User: How can a small helical protein grip a surface where greasy patches lie among charged side chains? My target is a bacterial carbonic anhydrase/acetyltransferase, possibly just one domain of it, and my binder is a 64-residue miniprotein.

Target: MNIHKTAFIHPLATAIGLVEMGPYSSLWPGTVVRADMNRIVLGKGVNIQDNSTLHTDSSRGITIGDYTLVGHNTMLHGCKIGRGCLIGIGSIVLDEAEIGDGAMITAGCMIRGGKKIPPGAMVIQKNGELKILEGKSKPILSVAGCLEYIALSDRFRKGIFGPFTLEEEIEFQNQAKTVLKEMGIPFKE

Starting binder: MRRERKIEILREAFGDYFDGPEDFLDYIEDELSLLSDDEIDEMYDAAAESPDAFGVAIKKLFIR

Modelled complex:
């Protein structure tokens, strides 16, 4: 395993095998990252939220770009996810699916194998049907969530619990604009 | 104000915030209808305050 010293692995999360974690990345309770047959690479500032599963087969790994948020109870299998993305709670992303930079996958989506989601898209799902709304994502929310989780991991190390204030949450959104500019990911305010 | 009217106003706020087409707004309206009155009130109050406050309040539809 190659885990950056600033990465946070909660004691109730599990990482196995060929795992790489970039700076300020994090794994949360009940999450399983099982890189037993191929590599799983998490970029800078990536968080994998509670009870998510990341797995591969021998022929393909997983890569997740910087400042991507992976919501609770997700299943990621053999896929490639770009930078500044949001993978909504309960979503499933299958083998050889590709999620473009800044895309936002809403809660409960099934991204079937080989599907290509354009950069900056907002994806919704109703009655089992995906709708891809090109250019409609809000990557500020995705990156702000990542910044919030970086701050949350620091609180966990210190044993501090409680809400962030509205002012703190708005500040994460402002910082996210700077991060997106530095990454060259387009966004609308 | 009645819950239904708040949801109508929130539909417009989502439209402004995401520059979203009617299909997206129909999806959002369906999702909003499943929330509690307190959750609707929180989003409604945030929309009246600012776009930044609105962004904070609506995260619960996508992540938490």
């Amino acid at each position: 395993m190659n885990i950056h010293k600033t990465a946070f692995i909660h004691p109730l999360a599990t990482a196995i095998g060929l795992v790489e974690m970039g700076p300020y990345s994090s794994l949360w309770p009940g999450t399983v990252v099982r890189a037993d047959m191929n590599r799983i690479v998490l970029g800078k500032g990536v968080n994998i939220q509670d009870n998510s599963t990341l797995h591969t087969d021998s022929s393909r790994g997983i890569t997740i770009g910087d400042y991507t948020l992976v919501g609770h109870n997700t299943m990621l299998h053999g896929c490639k996810i770009g930078r500044g993305c949001l993978i909504g709670i309960g979503s499933i992303v299958l083998d050889e699916a590709e999620i473009g930079d800044g895309a936002m996958i809403t809660a409960g989506c099934m991204i079937r194998g080989g599907k290509k989601i354009p950069p900056g898209a907002m994806v919704i799902q109703k009655n089992g049907e995906l709708k891809i709304l090109e250019g409609k994502s809000k990557p500020i929310l995705s990156v702000a969530g990542c910044l919030e989780y970086i701050a949350l991991s620091d609180r966990f190390r210190k044993g501090i619990f409680g809400p962030f204030t509205l002012e703190e949450e708005i500040e994460f959104q402002n910082q996210a604009k700077t991060v997106l500019k530095e990454m060259g990911i387009p966004f609308k305010e | 104000m009645r819950r239904e009217r708040k949801i109508e106003i929130l539909r417009e706020a989502f439209g402004d915030y995401f520059d979203g087409p009617e299909d997206f707004l129909d999806y959002i309206e369906d999702e909003l209808s499943l929330l509690s009155d307190d959750e609707i009130d929180e989003m409604y109050d945030a929309a009246a305050e600012s776009p930044d406050a609105f962004g904070v309040a609506i995260k619960k539809l996508f992540i938490r």

Expert: It has to cover nonpolar groups without stranding charges away from water. The target offers strands bearing Met122, Ile124 and Leu133, nearby lysines, and helices that mix Leu141, Leu166 and Ile170 with Glu148, Glu169 and Gln173. All structures and binding outcomes here are predicted from modeled complexes, not measured.

User: Each round alters the parent, the best binder so far. Take Phe18→Asp, in the binder's first helix, where the ring rests against the target's Met122 and Lys138.

Expert: That is predicted to impair binding severely. Asp18 forms salt bridges with the target's Lys138 and Lys188, but leaves Met122, and neighboring binder residues lose polar contacts. Exposed ion pairs probably cannot repay the lost nonpolar packing.

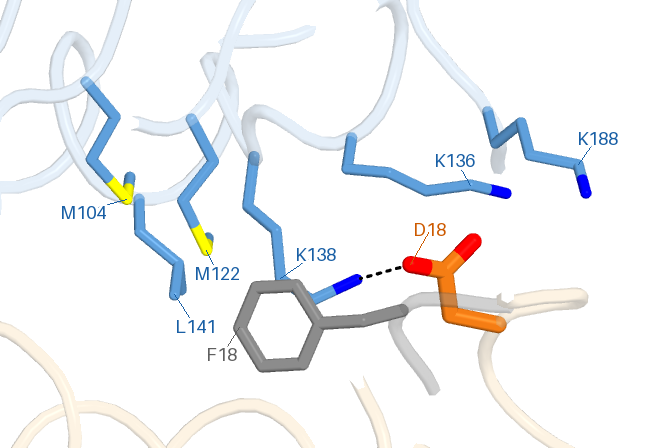
Phe18→Asp near the target's Met122, Lys138 and Lys188, with the old side chain gray, the new one orange and target residues blue. In every panel, a dashed line is a polar contact in that particular model; the text follows the consensus of the predictions, so the two can differ.

User: What about Asp23→Leu in the second helix? The aspartate pairs with the target's Lys131.

Expert: Predicted binding is essentially unchanged, so the parent stays. Leucine lies against Lys131 instead. A lysine has a hydrocarbon stem as well as a charge, so packing may substitute for the salt bridge.

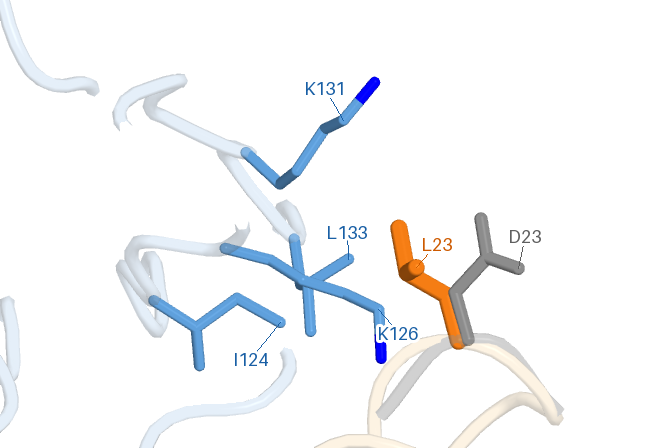
Asp23→Leu beside the target's Lys131 and Leu133.

User: Next come Tyr27→Ile, Gly55→Leu and Arg64→Tyr together. Tyr27 contacts the target's Ile124. Gly55, in the fourth helix, grazes the target's Leu141 and Gln173, while the terminal Arg64 skims its Gln49, His72, Ile89 and Tyr149.

Expert: This is a far poorer predicted binder. Ile27 still meets Ile124, Leu55 settles against Leu141 and Gln173, and Tyr64 only brushes Ile89. The contacts offer no clear explanation, and no single swap can be blamed.

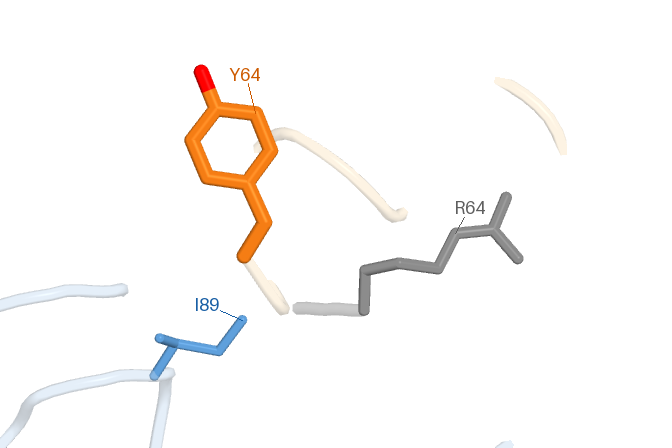
Arg64→Tyr near the target's Ile89, with the old binder overlaid on the new pose.

User: And Asp23→Glu with Gly55→Ala, at the Lys131 salt bridge and the glancing contact with the target's Leu141 and Gln173?

Expert: The pair is predicted to improve binding and becomes the parent. Glu23 keeps the bridge and also packs along Lys131. Ala55 remains marginal to the interface, while the binder's Val56 gains the target's Ile170. Glutamate's reach may help, as may alanine's preference for helices, but their effects aren't separated.

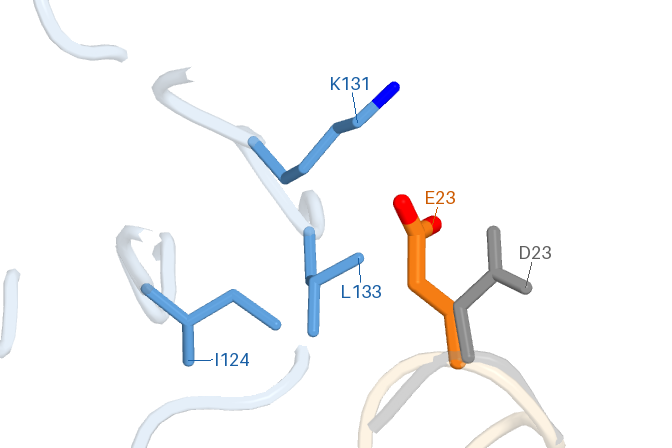
Asp23→Glu with the target's Ile124, Lys131 and Leu133.

User: Consider Phe24→Ile, Asp52→Tyr and Lys59→Leu. Phe24, in the second helix, covers the target's Met122 and Leu133. In the fourth, Asp52 meets the target's Ile170 and has a backbone hydrogen bond with Gln173, and Lys59 pairs with its Glu148 and Glu169.

Expert: Together they are predicted to impair binding drastically. The model cannot place this binder reliably, so there are no new contacts to read. Losing an aromatic ring and the partner of those glutamates could both be costly.

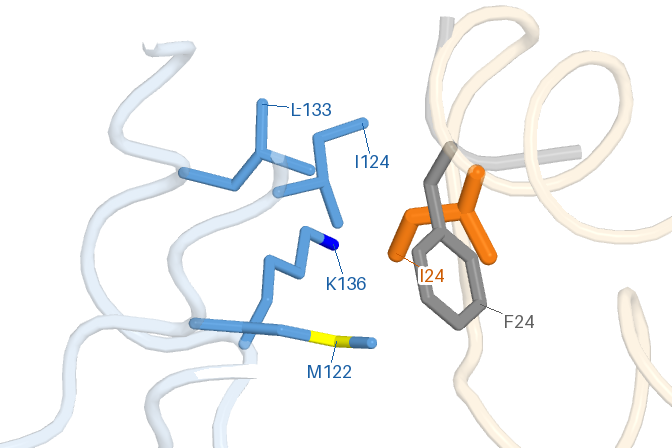
Phe24→Ile near the target's Met122, Ile124 and Leu133.

User: How about Asp30→Tyr with Asp52→Thr? Asp30, in the second helix, bridges to the target's Lys126, and Asp52 has its Ile170 and Gln173 contacts.

Expert: The result is a poorer predicted binder. Tyr30 finds no lasting partner. Thr52 retains Ile170, but both it and the binder's Val56 lack the earlier backbone bonds with Gln173. Those polar losses may contribute, though neither swap is isolated.

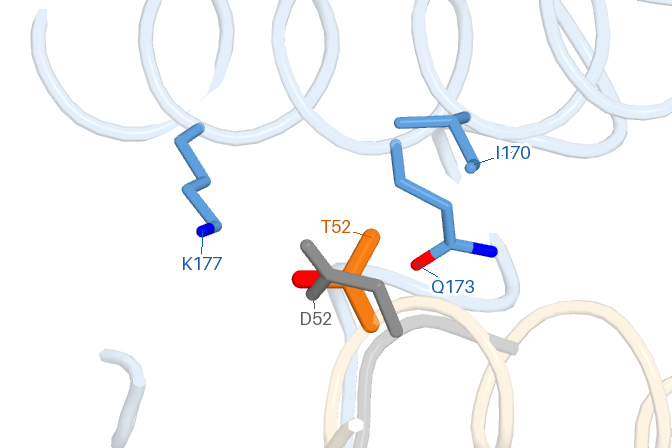
Asp52→Thr near the target's Ile170, Gln173 and Lys177.

User: Now Asp30→Glu, Ala48→Leu and Leu61→Phe. Asp30 has that Lys126 bridge, whereas Ala48 in the third helix and Leu61 in the fourth make no persistent target contact.

Expert: This combination is a better predicted binder, and all three swaps carry forward. None of the new side chains holds the target steadily, so the Asp30 bridge appears dispensable. Elsewhere, the binder's Tyr17 and Lys59 gain the target's Leu141, and Ala53 gains its Leu166. The larger side chains might adjust how the helices sit, but the cause is uncertain.

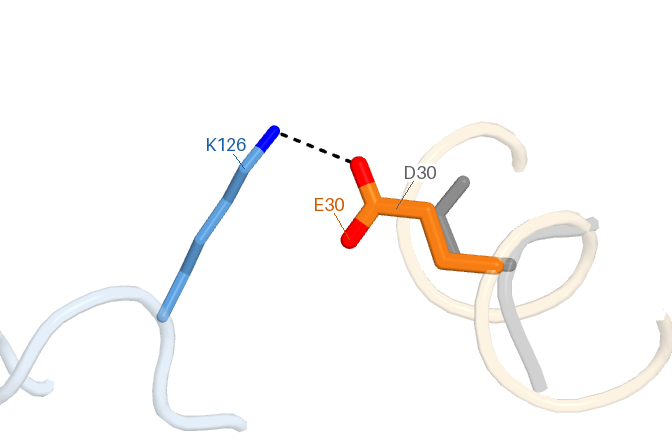
Asp30→Glu and the target's Lys126.

User: In this parent, Tyr27 hydrogen-bonds to the target's Thr106 and packs against Thr106 and Ile124. What does Tyr27→Phe do?

Expert: It makes no appreciable difference to predicted binding, and tyrosine stays. Phenylalanine preserves the packing without the hydrogen bond, suggesting that the hydroxyl adds little.

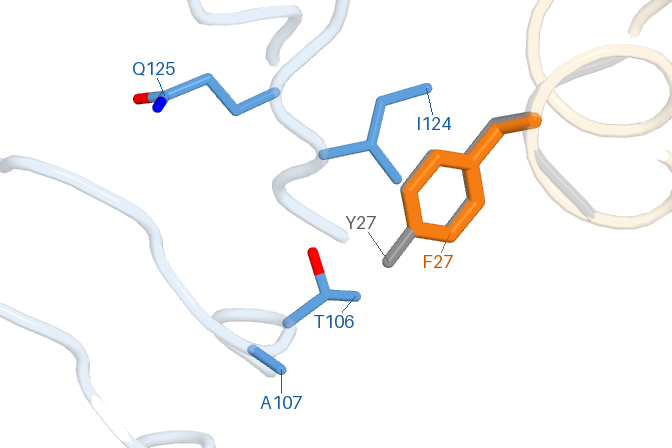
Tyr27→Phe beside the target's Thr106 and Ile124.

User: And Lys59→Arg? The lysine lies across the target's Leu141 and Ala144 and pairs with Glu148 and Glu169.

Expert: Arginine is predicted to improve binding, giving a new parent. It keeps those contacts and adds hydrogen bonds to the target's Gln173 and the backbone of Glu169. Its broad guanidinium group can donate in several directions, which probably suits this cluster of acceptors, while its stem still covers the nonpolar residues.

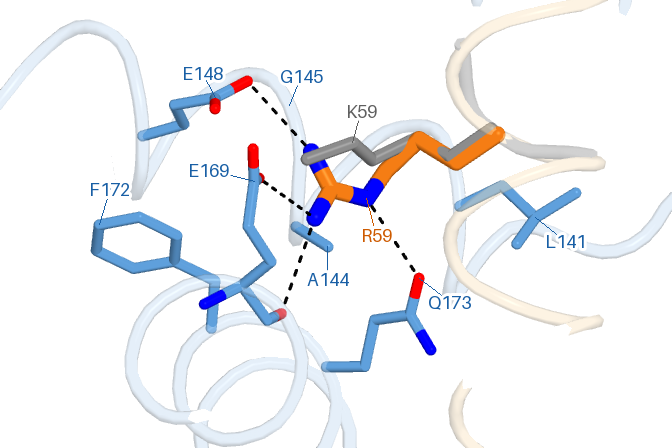
Lys59→Arg among the target's Leu141, Ala144, Glu148, Glu169 and Gln173.

User: Take Tyr27→Arg, Glu30→Phe and Val56→Asn. Tyr27 sits on the target's Thr106 and Ile124, and Glu30 hardly reaches its Lys126. Val56 nestles against the target's Leu166, Glu169 and Ile170, with a backbone bond to Gln173.

Expert: Predicted binding is much poorer. Arg27 trades the ring's packing for a hydrogen bond to the target's Gln125 backbone, Phe30 has no stable contact, and Asn56 loses Ile170 while keeping the rest. Polar groups may be ill suited to those nonpolar patches, though the blame can't be divided.

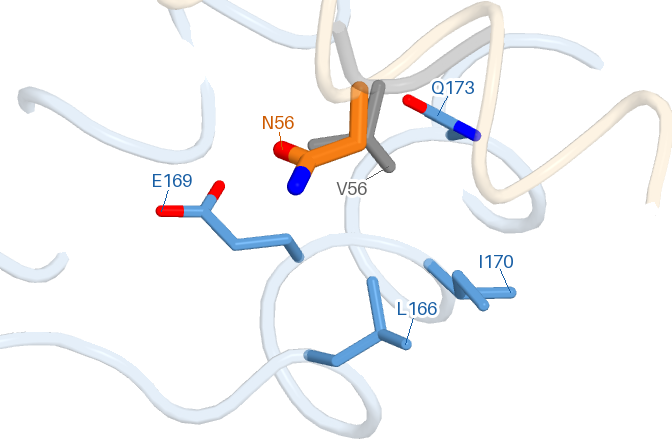
Val56→Asn by the target's Leu166, Glu169, Ile170 and Gln173.

User: What happens with Phe18→Val, where the ring contacts the target's Met122 and Lys138?

Expert: It is predicted to impair binding. Valine only grazes those residues and the target's Lys136. Alongside the aspartate result, this suggests that position 18 needs reach as well as nonpolar character.

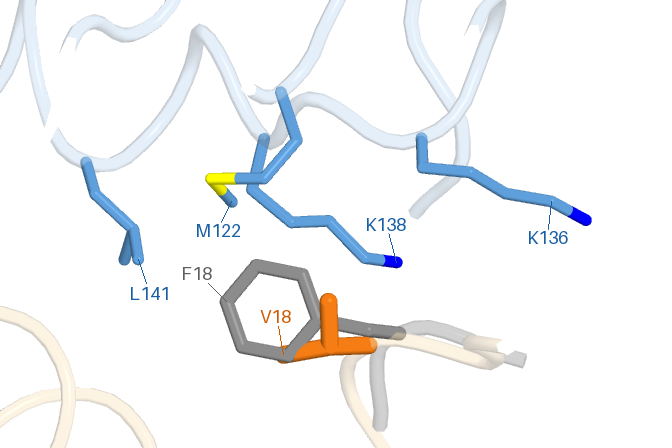
Phe18→Val near the target's Met122, Lys136 and Lys138.

User: Asp26, in the second helix, now forms a salt bridge with the target's Lys126. What about Asp26→Ser?

Expert: The variant and parent are comparable predicted binders, so aspartate remains. Ser26 hydrogen-bonds to Lys126, and the binder's Glu30 takes up the salt bridge. That flexible lysine seems able to change partners at little cost.

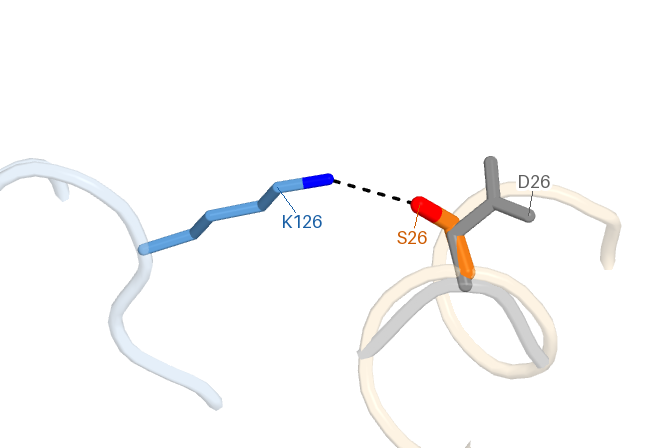
Asp26→Ser beside the target's Lys126.

User: Suppose Tyr27→Phe comes up again, now with Arg59 present. The tyrosine still has its hydrogen bond to the target's Thr106 and its packing on Thr106 and Ile124.

Expert: Predicted binding again holds level, and the parent stands. The ring keeps its packing, although the binder's Asp26 and Arg64 lose contact with the target's Lys126 and Ile89, respectively. Those contacts, like the hydroxyl, look expendable.

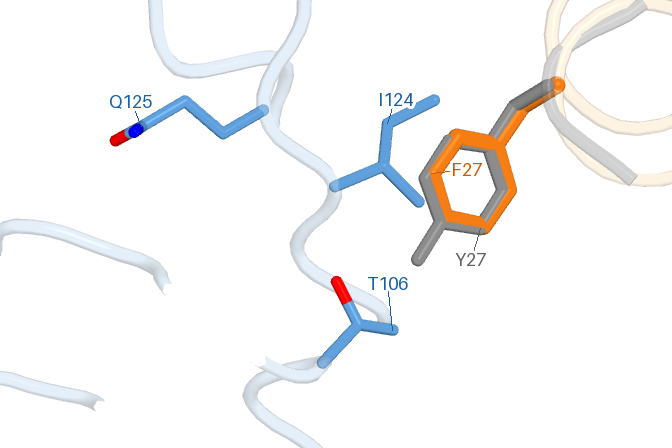
Tyr27→Phe with the target's Thr106, Ile124 and Gln125.

User: Next is Phe62→Arg, in the fourth helix. The ring currently rests on the target's Met104, Thr106 and Met122.

Expert: This gives a poorer predicted binder. Arg62 makes no sustained contact, and the binder's Tyr27 loses its packing on Thr106. Methionines mold well around an aromatic ring but offer a charge little compensation for leaving water, which likely explains the loss.

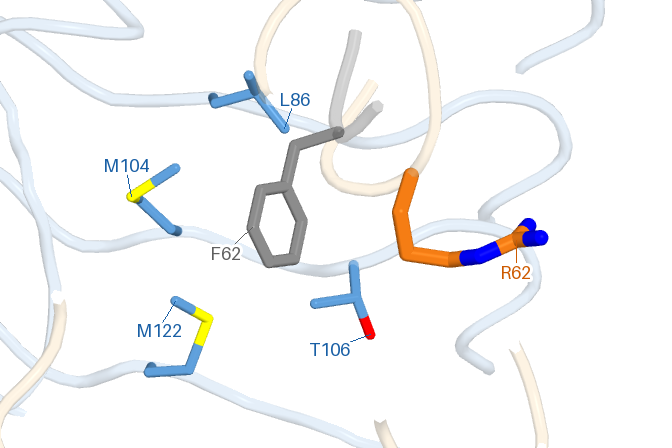
Phe62→Arg near the target's Leu86, Met104, Thr106 and Met122.

User: In the same helix, Ile58 just brushes the target's Leu141. How does Ile58→Phe fare?

Expert: The swap is predicted to impair binding. Phe58 does pack against Leu141, but the binder's Phe62 loses the target's Met104, and Asp26 and Lys60 lose salt bridges. Other contacts appear too, so the bulkier ring may be shifting the overall fit unfavorably.

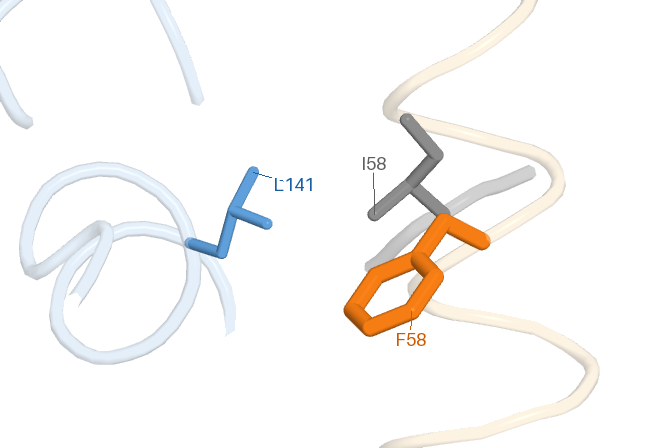
Ile58→Phe beside the target's Leu141.

User: Consider Glu23→Asp, Val56→Asp and Lys60→Tyr. Glu23 lies along the target's Lys131, Val56 contacts its Leu166, Glu169, Ile170 and Gln173, and Lys60 pairs with Glu169.

Expert: The set is a much poorer predicted binder, with no trustworthy bound arrangement. Placing an acid near Glu169 while removing a neighboring positive charge could cause repulsion, but that is an inference about combined swaps.

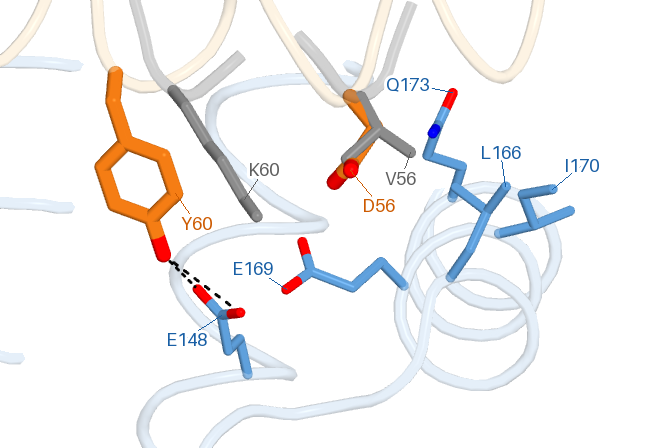
Val56→Asp and Lys60→Tyr near the target's Leu166, Glu169 and Ile170.

User: What of Tyr27→Ala, Ala53→Gly and Arg64→Gln? These residues touch the target's Thr106 and Ile124, its Leu166, and its Ile89, respectively.

Expert: They are predicted to impair binding. Ala27 and Gly53 no longer hold the target, while Gln64 hydrogen-bonds to its Glu148. That bond apparently fails to offset the reduced packing, and glycine may also loosen the fourth helix.

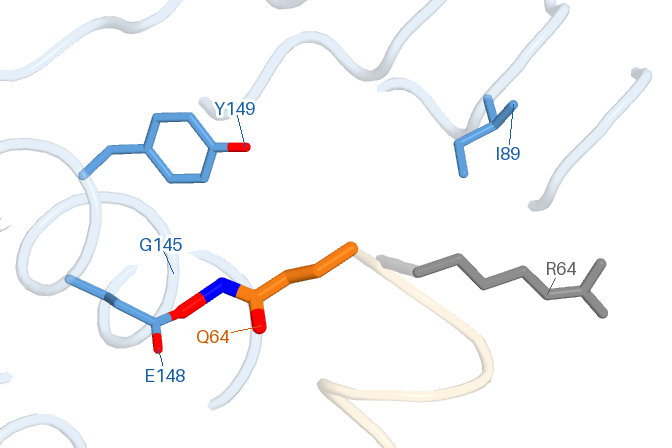
Arg64→Gln near the target's Ile89, Glu148 and Tyr149.

User: And Asp19→Met, Tyr27→Phe and Ala53→Gly? Asp19, in a loop, has a salt bridge and a backbone hydrogen bond with the target's Lys136. Tyr27 and Ala53 have the contacts just described.

Expert: This is a poorer predicted binder than the parent. Met19 keeps only the backbone bond, Phe27 keeps its packing, and Gly53 barely reaches the target's Leu166 and Ile170. Since Tyr27→Phe alone is neutral, suspicion falls on the lost salt bridge, the glycine, or both.

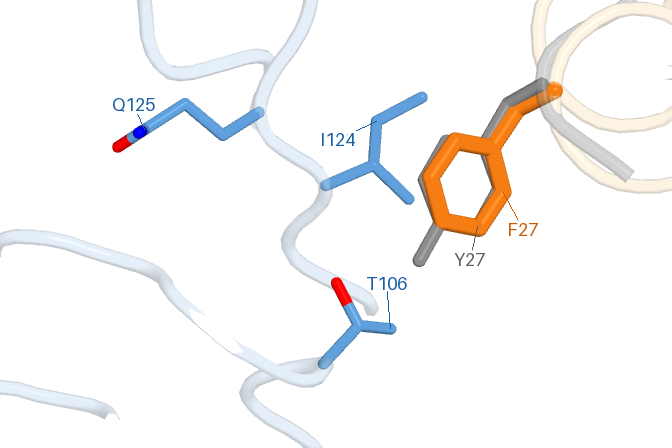
Tyr27→Phe near the target's Thr106 and Ile124.

User: Which design comes out best overall?

Expert: The one carrying Asp23→Glu, Asp30→Glu, Ala48→Leu, Gly55→Ala, Lys59→Arg and Leu61→Phe. It is a far better predicted binder than the start, and its interface is modeled with confidence.

Final binder: MRRERKIEILREAFGDYFDGPEEFLDYIEEELSLLSDDEIDEMYDAALESPDAFAVAIRKFFIR

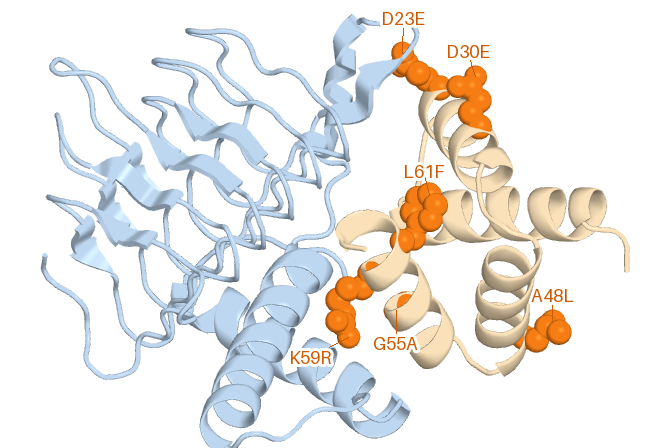
The final complex, with the target pale blue, the binder pale orange and side chains that differ from the start as orange spheres.

User: So what does this target want from a binder?

Expert: The predictions favor aromatic rings at binder positions 18 and 62, around the target's Met122, and arginine at 59, facing its Glu148, Glu169 and Gln173. Single swaps support each of these. At 27, tyrosine and phenylalanine serve equally against the target's Thr106 and Ile124.

Combined swaps suggest, less firmly, keeping Phe24 on the strands, compact nonpolar residues at 53 and 56 by the target's Leu166, and Asp19 and Lys60 opposite complementary charges. Positions 23 and 26 are more forgiving. The modeled results argue against shrinking or charging the rings, adding bulk at 58, or placing acid near the target's Glu169. A new salt bridge or hydrogen bond is not expected to make up for lost nonpolar packing.